The target is 2-oxo-4-hydroxy-4-carboxy-5-ureidoimidazoline decarboxylase from Streptomyces.

Target sequence: MTPTHLPGRVAIPSLPEQTLTPPSPNALETFNSTTPEEAQHLLLACLRSLRWARRVADHRPYPTMDALLAASDEAAYDLPPGDLTEALAGETTAVLPAGTYSAAHMALDAANAAYEAKFGHVFVICLDDSPTEEALDHILEGIRSRLTNDPEEERVVAAEELRRLARGRLGELLGGAGNGATSHNGTAPGT

Starting minibinder sequence: SAAEQLRLLKQLIDTALELEKLLKQHLKATGAEQAALAREVKRLLLKLLRLILQFSSDQAVRRPVRAEYNKIAGSTPAEVMKTKNQ

Predicted structure:
Amino acid sequence: MTPTHLPGRVAIPSLPEQTLTPPSPNALETFNSTTPEEAQHLLLACLRSLRWARRVADHRPYPTMDALLAASDEAAYDLPPGDLTEALAGETTAVLPAGTYSAAHMALDAANAAYEAKFGHVFVICLDDSPTEEALDHILEGIRSRLTNDPEEERVVAAEELRRLARGRLGELLGGAGNGATSHNGTAPGT
Amino acid sequence: SAAEQLRLLKQLIDTALELEKLLKQHLKATGAEQAALAREVKRLLLKLLRLILQFSSDQAVRRPVRAEYNKIAGSTPAEVMKTKNQ
């Protein structure tokens, strides 16, 4: 699924709209009670799969964040190959930390290009447990390790990374306390 | 061949990882150790850029990499370390 019908036309991500309001103590309750269309729209920002988004939205209400995250995982485990392709097409390459030298960008560009040529989609990796200063190392090591996988093995690994990314994004959107330090284990993303 | 390209890519990645380690060490070092690390950084950076040129046939990749190689090759180790913040 491409975001062509909403994000580019509406330009909402470039405006401080209420769609990104700070999490409230009732963020999960709001998610549970909102329209199916609005719930699915929010979920598609976490993982670009219509089937996954519908399954998670359809099993509302969730009594706890743990229940929601478990439903996210279950819906992701069973994604068929076509849905996996859709989800991968919605991902972009990881952004390197500020101050990363230009030769590192060139090396990462070459490594990403090789991965994409072999497997037909961008490299995806969840870095939730990694310090920001180790991100480049983990990305390069991941590409090196996974470049030797058979295509079937790599689909399984990529699906697992997508599941972890979706889980983390969903927890950030609905489970945070509104302090803004969500994606890097307490590091503020926007200052 | 495919096997040769995979080997070059592994060398390219290994060199980039080693370069990252040296850059971190350079930040913490002083005096003669820092100067020695700067020389090694320049050496690895040139090696990395050559490996990228050996690996890629894409001119959108090759042109900026060759420009960077010429810039680094004409720079002292101290100049190399300064340009990393620009």
């Amino acid at each position: 699924m491409t975001p062509t019908h909403l994000p580019g036309r509406v330009a909402i991500p470039s405006l401080p709209e209420q769609t990104l309001t700070p999490p409230s103590p009732n963020a999960l309750e709001t998610f549970n009670s909102t329209t199916p269309e609005e719930a699915q729209h929010l979920l598609l920002a976490c993982l670009r799969s219509l089937r996954w988004a519908r399954r998670v939205a359809d099993h509302r209400p969730y009594p706890t964040m743990d229940a929601l995250l478990a439903a996210s995982d279950e819906a992701a485990y069973d994604l068929p190959p076509g849905d996996l392709t859709e989800a991968l097409a919605g991902e972009t390459t990881a952004v390197l930390p500020a101050g990363t030298y230009s030769a590192a960008h060139m090396a990462l560009d070459a490594a990403n290009a090789a991965y994409e040529a072999k497997f037909g989609h961008v490299f995806v990796i969840c870095l939730d447990d990694s310090p920001t200063e180790e991100a480049l190392d983990h990305i390069l090591e991941g590409i090196r390790s996974r470049l030797t996988n058979d295509p079937e093995e790599e689909r399984v690994v990529a699906a697992e990374e997508l599941r972890r990314l979706a889980r983390g994004r969903l927890g950030e959107l609905l489970g945070g306390a509104g302090n803004g330090a969500t994606s890097h284990n307490g590091t503020a993303p926007g200052t | 061949s495919a096997a040769e390209q995979l080997r070059l890519l592994k060398q390219l990645i290994d060199t980039a990882l080693e370069l990252e380690k040296l850059l971190k060490q350079h930040l913490k070092a002083t005096g003669a150790e820092q100067a020695a690390l700067a020389r090694e950084v320049k050496r690895l950076l040139l090696k990395l850029l050559r490996l990228i040129l050996q690996f890629s046939s894409d001119q959108a990749v090759r042109r900026p990499v060759r420009a960077e190689y010429n810039k680094i090759a004409g720079s002292t180790p101290a100049e190399v370390m300064k340009t990393k913040n620009q």

All structures and binding effects here are model predictions, and experiments might show something different.

## Mutant 1: position 65

As a result of V to M at position 65, predicted affinity decreases. Both side chains reach from the binder's helix 3 to target M106. Methionine gains no new partner with its extra length, and its flexibility may make it a looser fit than compact valine. The starting design remains the baseline.

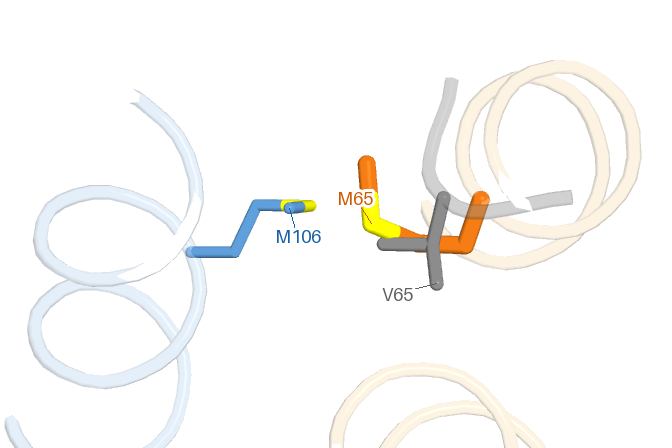
V to M at position 65 beside target M106, with the old side chain gray, the new one orange and the target's residues blue. Dashes in these pictures mark polar contacts in a single prediction; the description keeps to bonds found in a majority of the models.

## Mutant 2: position 9

With L to K at position 9, the mutant is predicted to bind far worse. L9, on the binder's helix 1, rests against target A111 and L147. The mutant cannot be placed reliably on the target, so its contacts are unknown. A likely cost is putting a charged amine on a nonpolar patch. L9 stays.

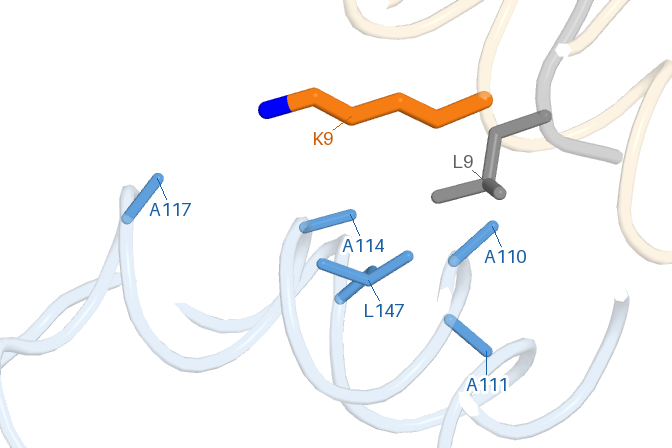
L to K at position 9, with target A110, A111, A114, A117 and L147.

## Mutant 3: position 48

Here L to W at position 48 sharply lowers modelled binding. On helix 2, binder L48 lies across target A103 and A107, whose small side chains allow the helices to approach closely. Tryptophan yields no trustworthy bound arrangement, perhaps because its rigid rings need more room than this junction offers. L48 is kept.

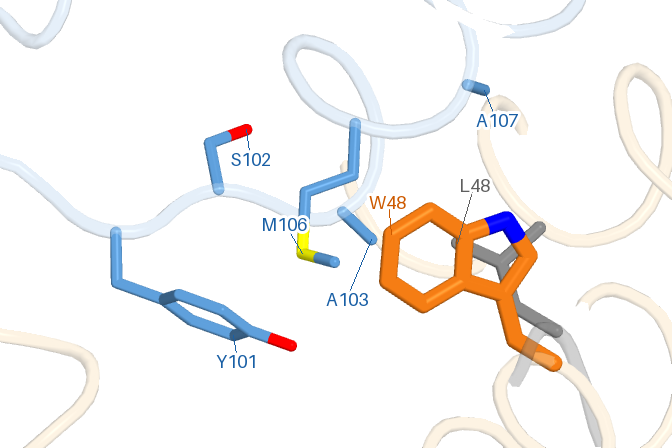
L to W at position 48, with target Y101, S102, A103, M106 and A107.

## Mutant 4: position 84

For the mutant with K to V at position 84, the computed strength of binding grows greatly. Lysine and valine both meet Y101, in a target loop, from the binder's helix 4. Elsewhere, binder I52 gains contact with target A107. A short, branched side chain plausibly fits the tyrosine ring more snugly than a long, flexible one. This mutant becomes the baseline.

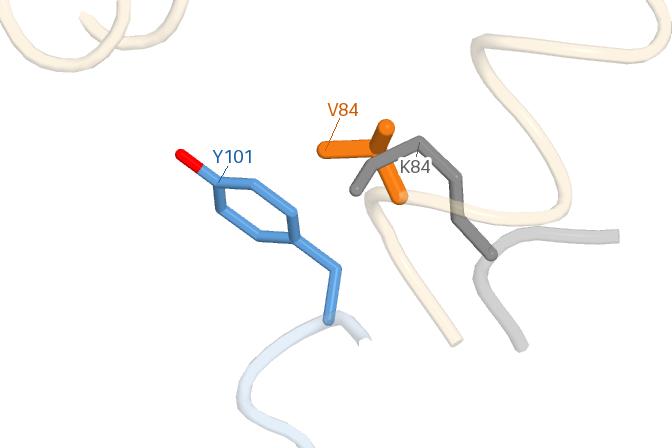
K to V at position 84, beside target Y101.

## Mutant 5: position 84

When V to L at position 84 goes into the binder, predicted affinity for the target falls steeply. Leucine still touches target Y101, so the contacts do not explain the drop. Since both residues are nonpolar, side-chain length or branching probably matters here. V84 stays.

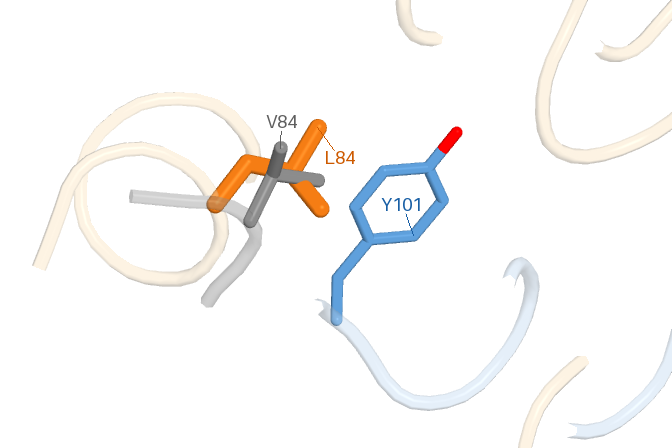
V to L at position 84, beside target Y101.

## Mutant 6: position 23

As a result of L to E at position 23, expected affinity decreases greatly. Binder L23 leans on target Y101 from helix 1, whereas glutamate finds no lasting partner on the target.

Binder L19 also leaves Y101 and E20 loses its hydrogen bond to it, while binder E68 gains a hydrogen bond to that tyrosine and T83 moves against it. Binder L48 separates from target A103. Losing support at position 23 may let the target loop settle less favorably. The baseline is unchanged.

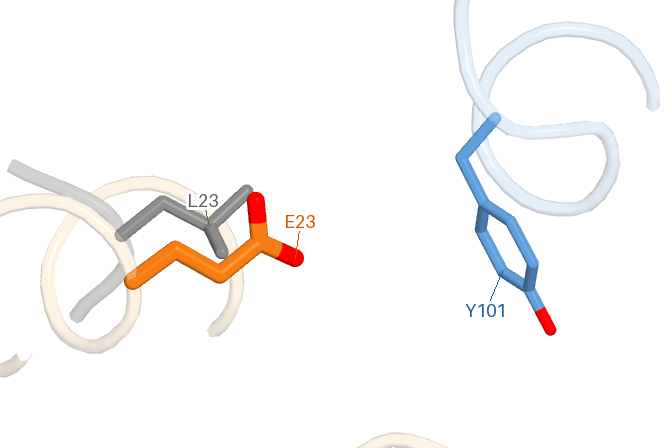
L to E at position 23, with target Y101.

## Mutant 7: position 52

Here I to Y at position 52 lowers predicted binding by a wide margin. On helix 2, binder I52 touches target M106 and A107; tyrosine keeps M106 but trades A107 for A110. Binder L9 picks up target A110, and binder L49 picks up M106. However, binder L12 loses target A107, and binder L19 and E20 lose their hold on target Y101. The longer side chain seems to shift the fit well beyond its own site. I52 is retained.

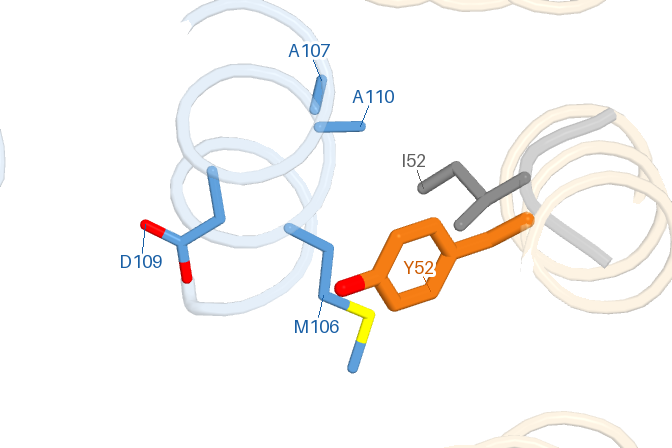
I to Y at position 52, with target M106, A107, D109 and A110.

## Mutant 8: position 14

With D to Y at position 14, the modelled strength of binding shrinks severely. D14, on the binder's helix 1, forms a salt bridge with target R144. Tyrosine lies against that arginine and hydrogen bonds to it, but lacks the complementary charge, a likely reason for the loss. Target Y101 also exchanges binder L19, E20 and L23 for E68 and T83. D14 stays.

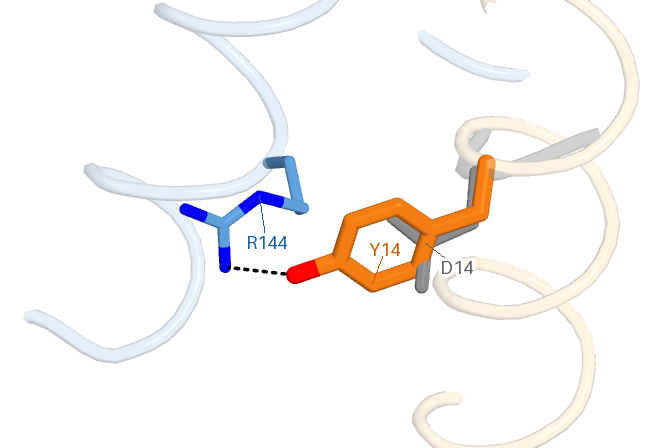
D to Y at position 14, beside target R144.

## Mutant 9: position 52

When the binder takes I to M at position 52, computed affinity falls sharply. Like tyrosine, methionine keeps target M106 and reaches A110 in place of A107. Target Y101 again leaves binder L19, E20 and L23 for E68 and T83. The two substitutions suggest that isoleucine's compact, branched shape helps seat helix 2. The baseline keeps I52.

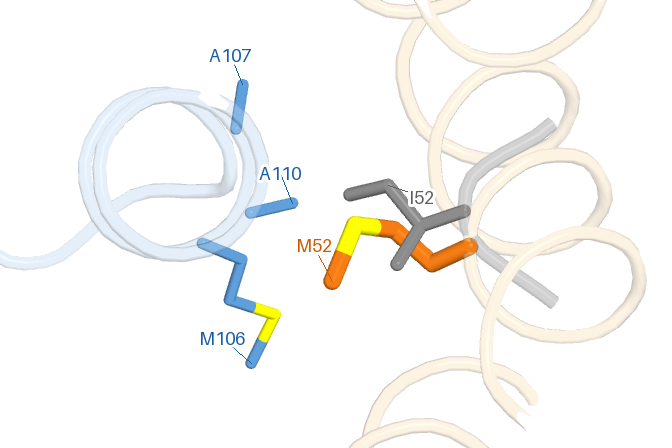
I to M at position 52, with target M106, A107 and A110.

## Mutant 10: position 8

After L to I at position 8, predicted affinity roughly holds. Neither residue at this helix 1 site makes sustained contact with the target, which probably explains the tolerance. Binder L19 slips away from target Y101 at no evident cost. The substitution is not carried forward.

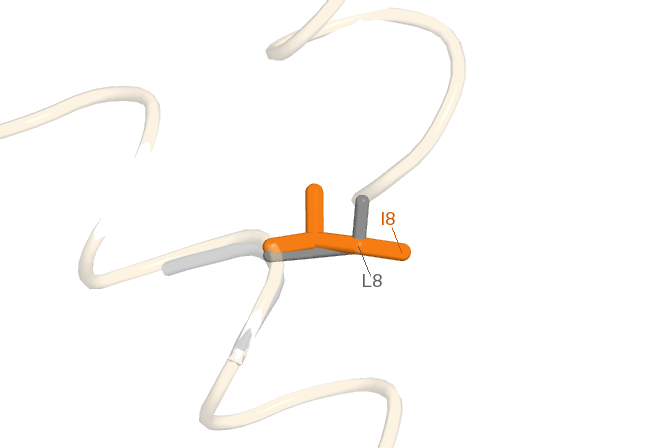
L to I at position 8, with no target residue near enough to be drawn.

## Mutant 11: position 23

With L to K at position 23, the mutant is expected to bind much worse. Lysine fails to keep leucine's contact with target Y101, which also loses binder L19 and the E20 hydrogen bond and turns to binder E68 and T83. Binder I52 loses target A107. Glutamate and lysine fare alike despite opposite charges, pointing to lost contact with the ring as the shared problem. L23 remains in the baseline.

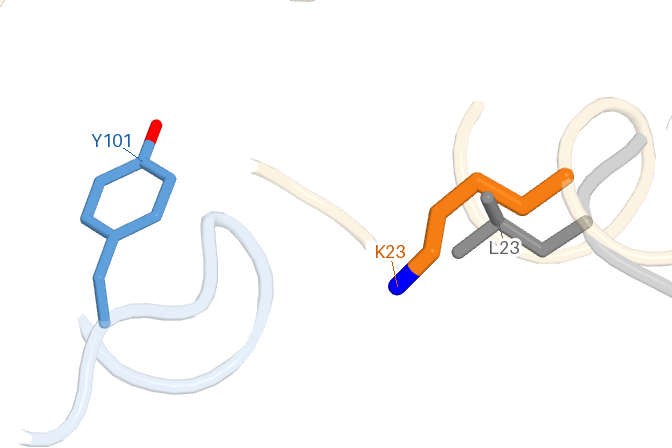
L to K at position 23, with target Y101.

## Mutant 12: position 65

Here V to I at position 65 greatly lowers computed binding. Isoleucine still meets target M106, but binder L48 and I52 both lose target A107, and binder L19 loses target Y101. The added bulk may nudge helix 2 away from the target. Together with the methionine result, this suggests little spare room. V65 stays.

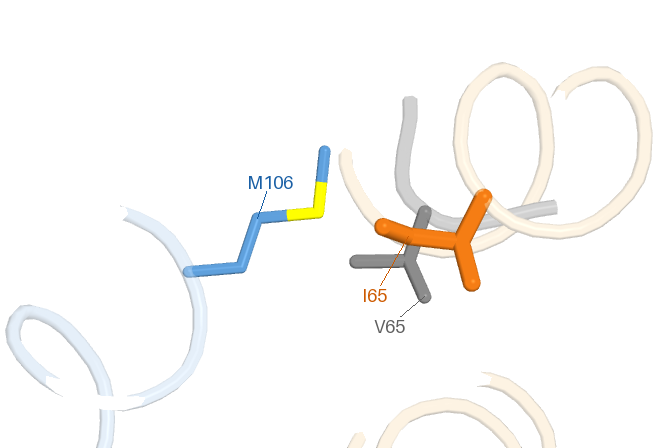
V to I at position 65, beside target M106.

## Mutant 13: position 19

For the mutant with L to A at position 19, the predicted strength of binding grows. Leucine on the binder's helix 1 touches target Y101, while alanine has no persistent target contact. Binder E68 newly meets target S102. Trimming the side chain may give the tyrosine and its neighbors room to settle, though the contacts alone do not establish this. The baseline now carries A19 and V84.

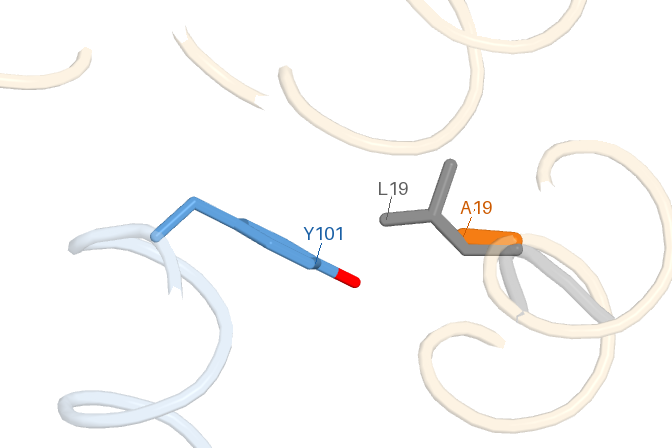
L to A at position 19, with target Y101.

## Mutant 14: position 84

When V to Y at position 84 enters the binder, modelled affinity falls. Tyrosine keeps target Y101, reaches A103 and hydrogen bonds to S102. New hydrogen bonds also link the backbone of binder A16 to target Y101, and binder E68 to target S102.

In exchange, binder E20 loses its hydrogen bond to target Y101 and its contact with D137, and binder L9 leaves target A114. Accommodating the ring apparently costs more than the new interactions return. V84 is kept.

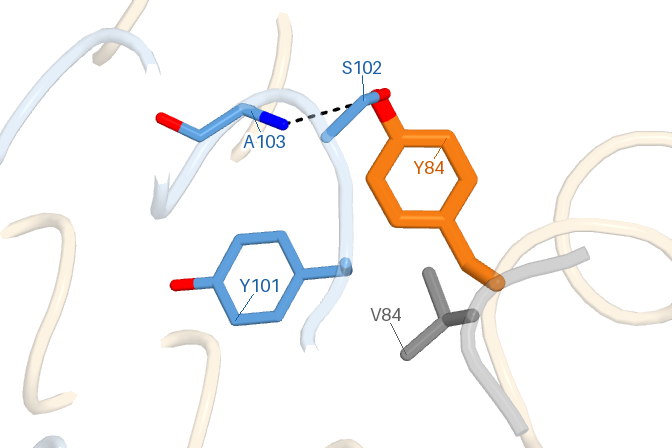
V to Y at position 84, with target Y101, S102 and A103.

## Mutant 15: position 48

As a result of L to F at position 48, predicted affinity decreases steeply. Binder L48 covers target A103 and A107, but phenylalanine gives no dependable complex to inspect. As with tryptophan, an aromatic ring is probably too bulky or rigid for this close approach. L48 stays.

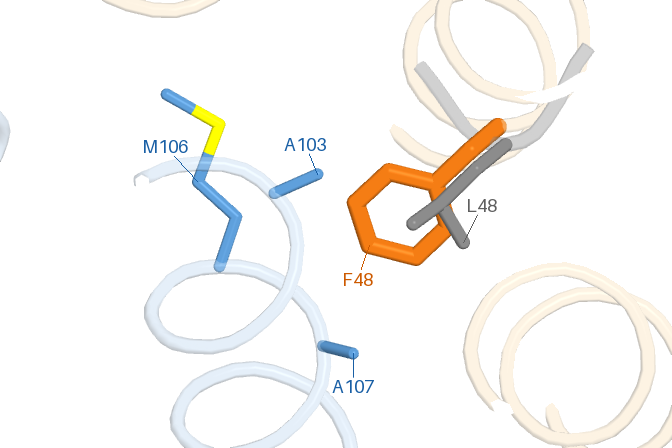
L to F at position 48, with target A103, M106 and A107.

## Mutant 16: position 23

Here L to R at position 23 raises predicted binding. Arginine preserves leucine's contact with target Y101, and binder K24 gains a hydrogen bond to the backbone of target E133. Binder L12 and I52 lose target A107, and binder E20 no longer presses against the like-charged target D137.

Arginine's flat guanidinium group can lie against an aromatic ring, which may explain why it holds the tyrosine where lysine and glutamate do not. Those mutants carry L19, however, so the room left by A19 could also matter. R23 joins the baseline.

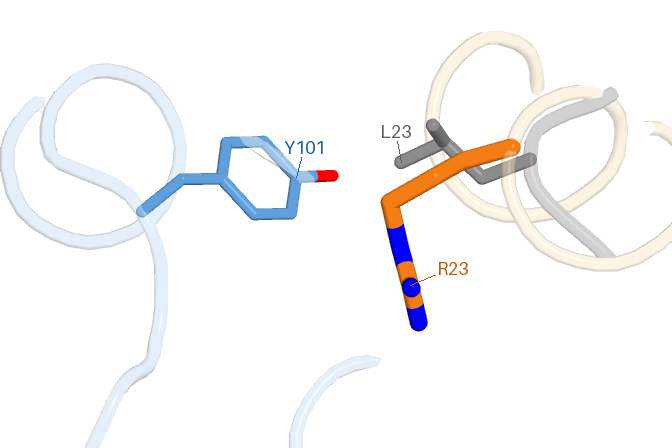
L to R at position 23, beside target Y101.

## Final design

The best design overall is mutant 16, combining L to A at position 19, L to R at position 23 and K to V at position 84. It is predicted to bind far better than the start, with a confidently modelled interface.

Final sequence: SAAEQLRLLKQLIDTALEAEKLRKQHLKATGAEQAALAREVKRLLLKLLRLILQFSSDQAVRRPVRAEYNKIAGSTPAEVMKTVNQ

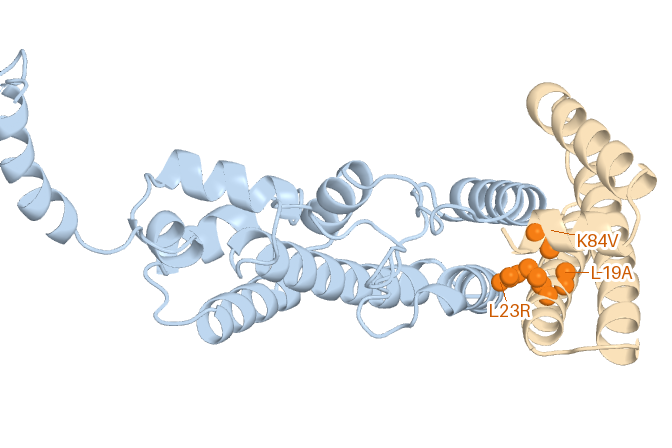
The final complex, with the target pale blue, the binder pale orange and the side chains that differ from the start as orange spheres.

## What the predictions favor

Along the target helix spanning A103 to A114, the predictions favor closely sized nonpolar side chains on the binder: leucine at 9 and 48, isoleucine at 52 and valine at 65. They disfavor lysine at 9, aromatic rings at 48, and longer or bulkier residues at 52 and 65. Binder L12, I13, L17 and F55 complete the nonpolar face, though none is varied here.

Toward the target's charged residues, the predictions favor aspartate over tyrosine at binder position 14, preserving the salt bridge to target R144. Binder K24, also untested, pairs similarly with target D137.

Around target Y101, they favor a binder with compact valine at 84, small alanine at 19 and, alongside that alanine, arginine at 23. Lysine, leucine and tyrosine fare worse at 84, as do glutamate and lysine at 23. Every mutant that loses the hydrogen bond from binder E20 to target Y101 is predicted to bind worse, even with new contacts elsewhere, so the predictions favor side chains that leave this arrangement intact.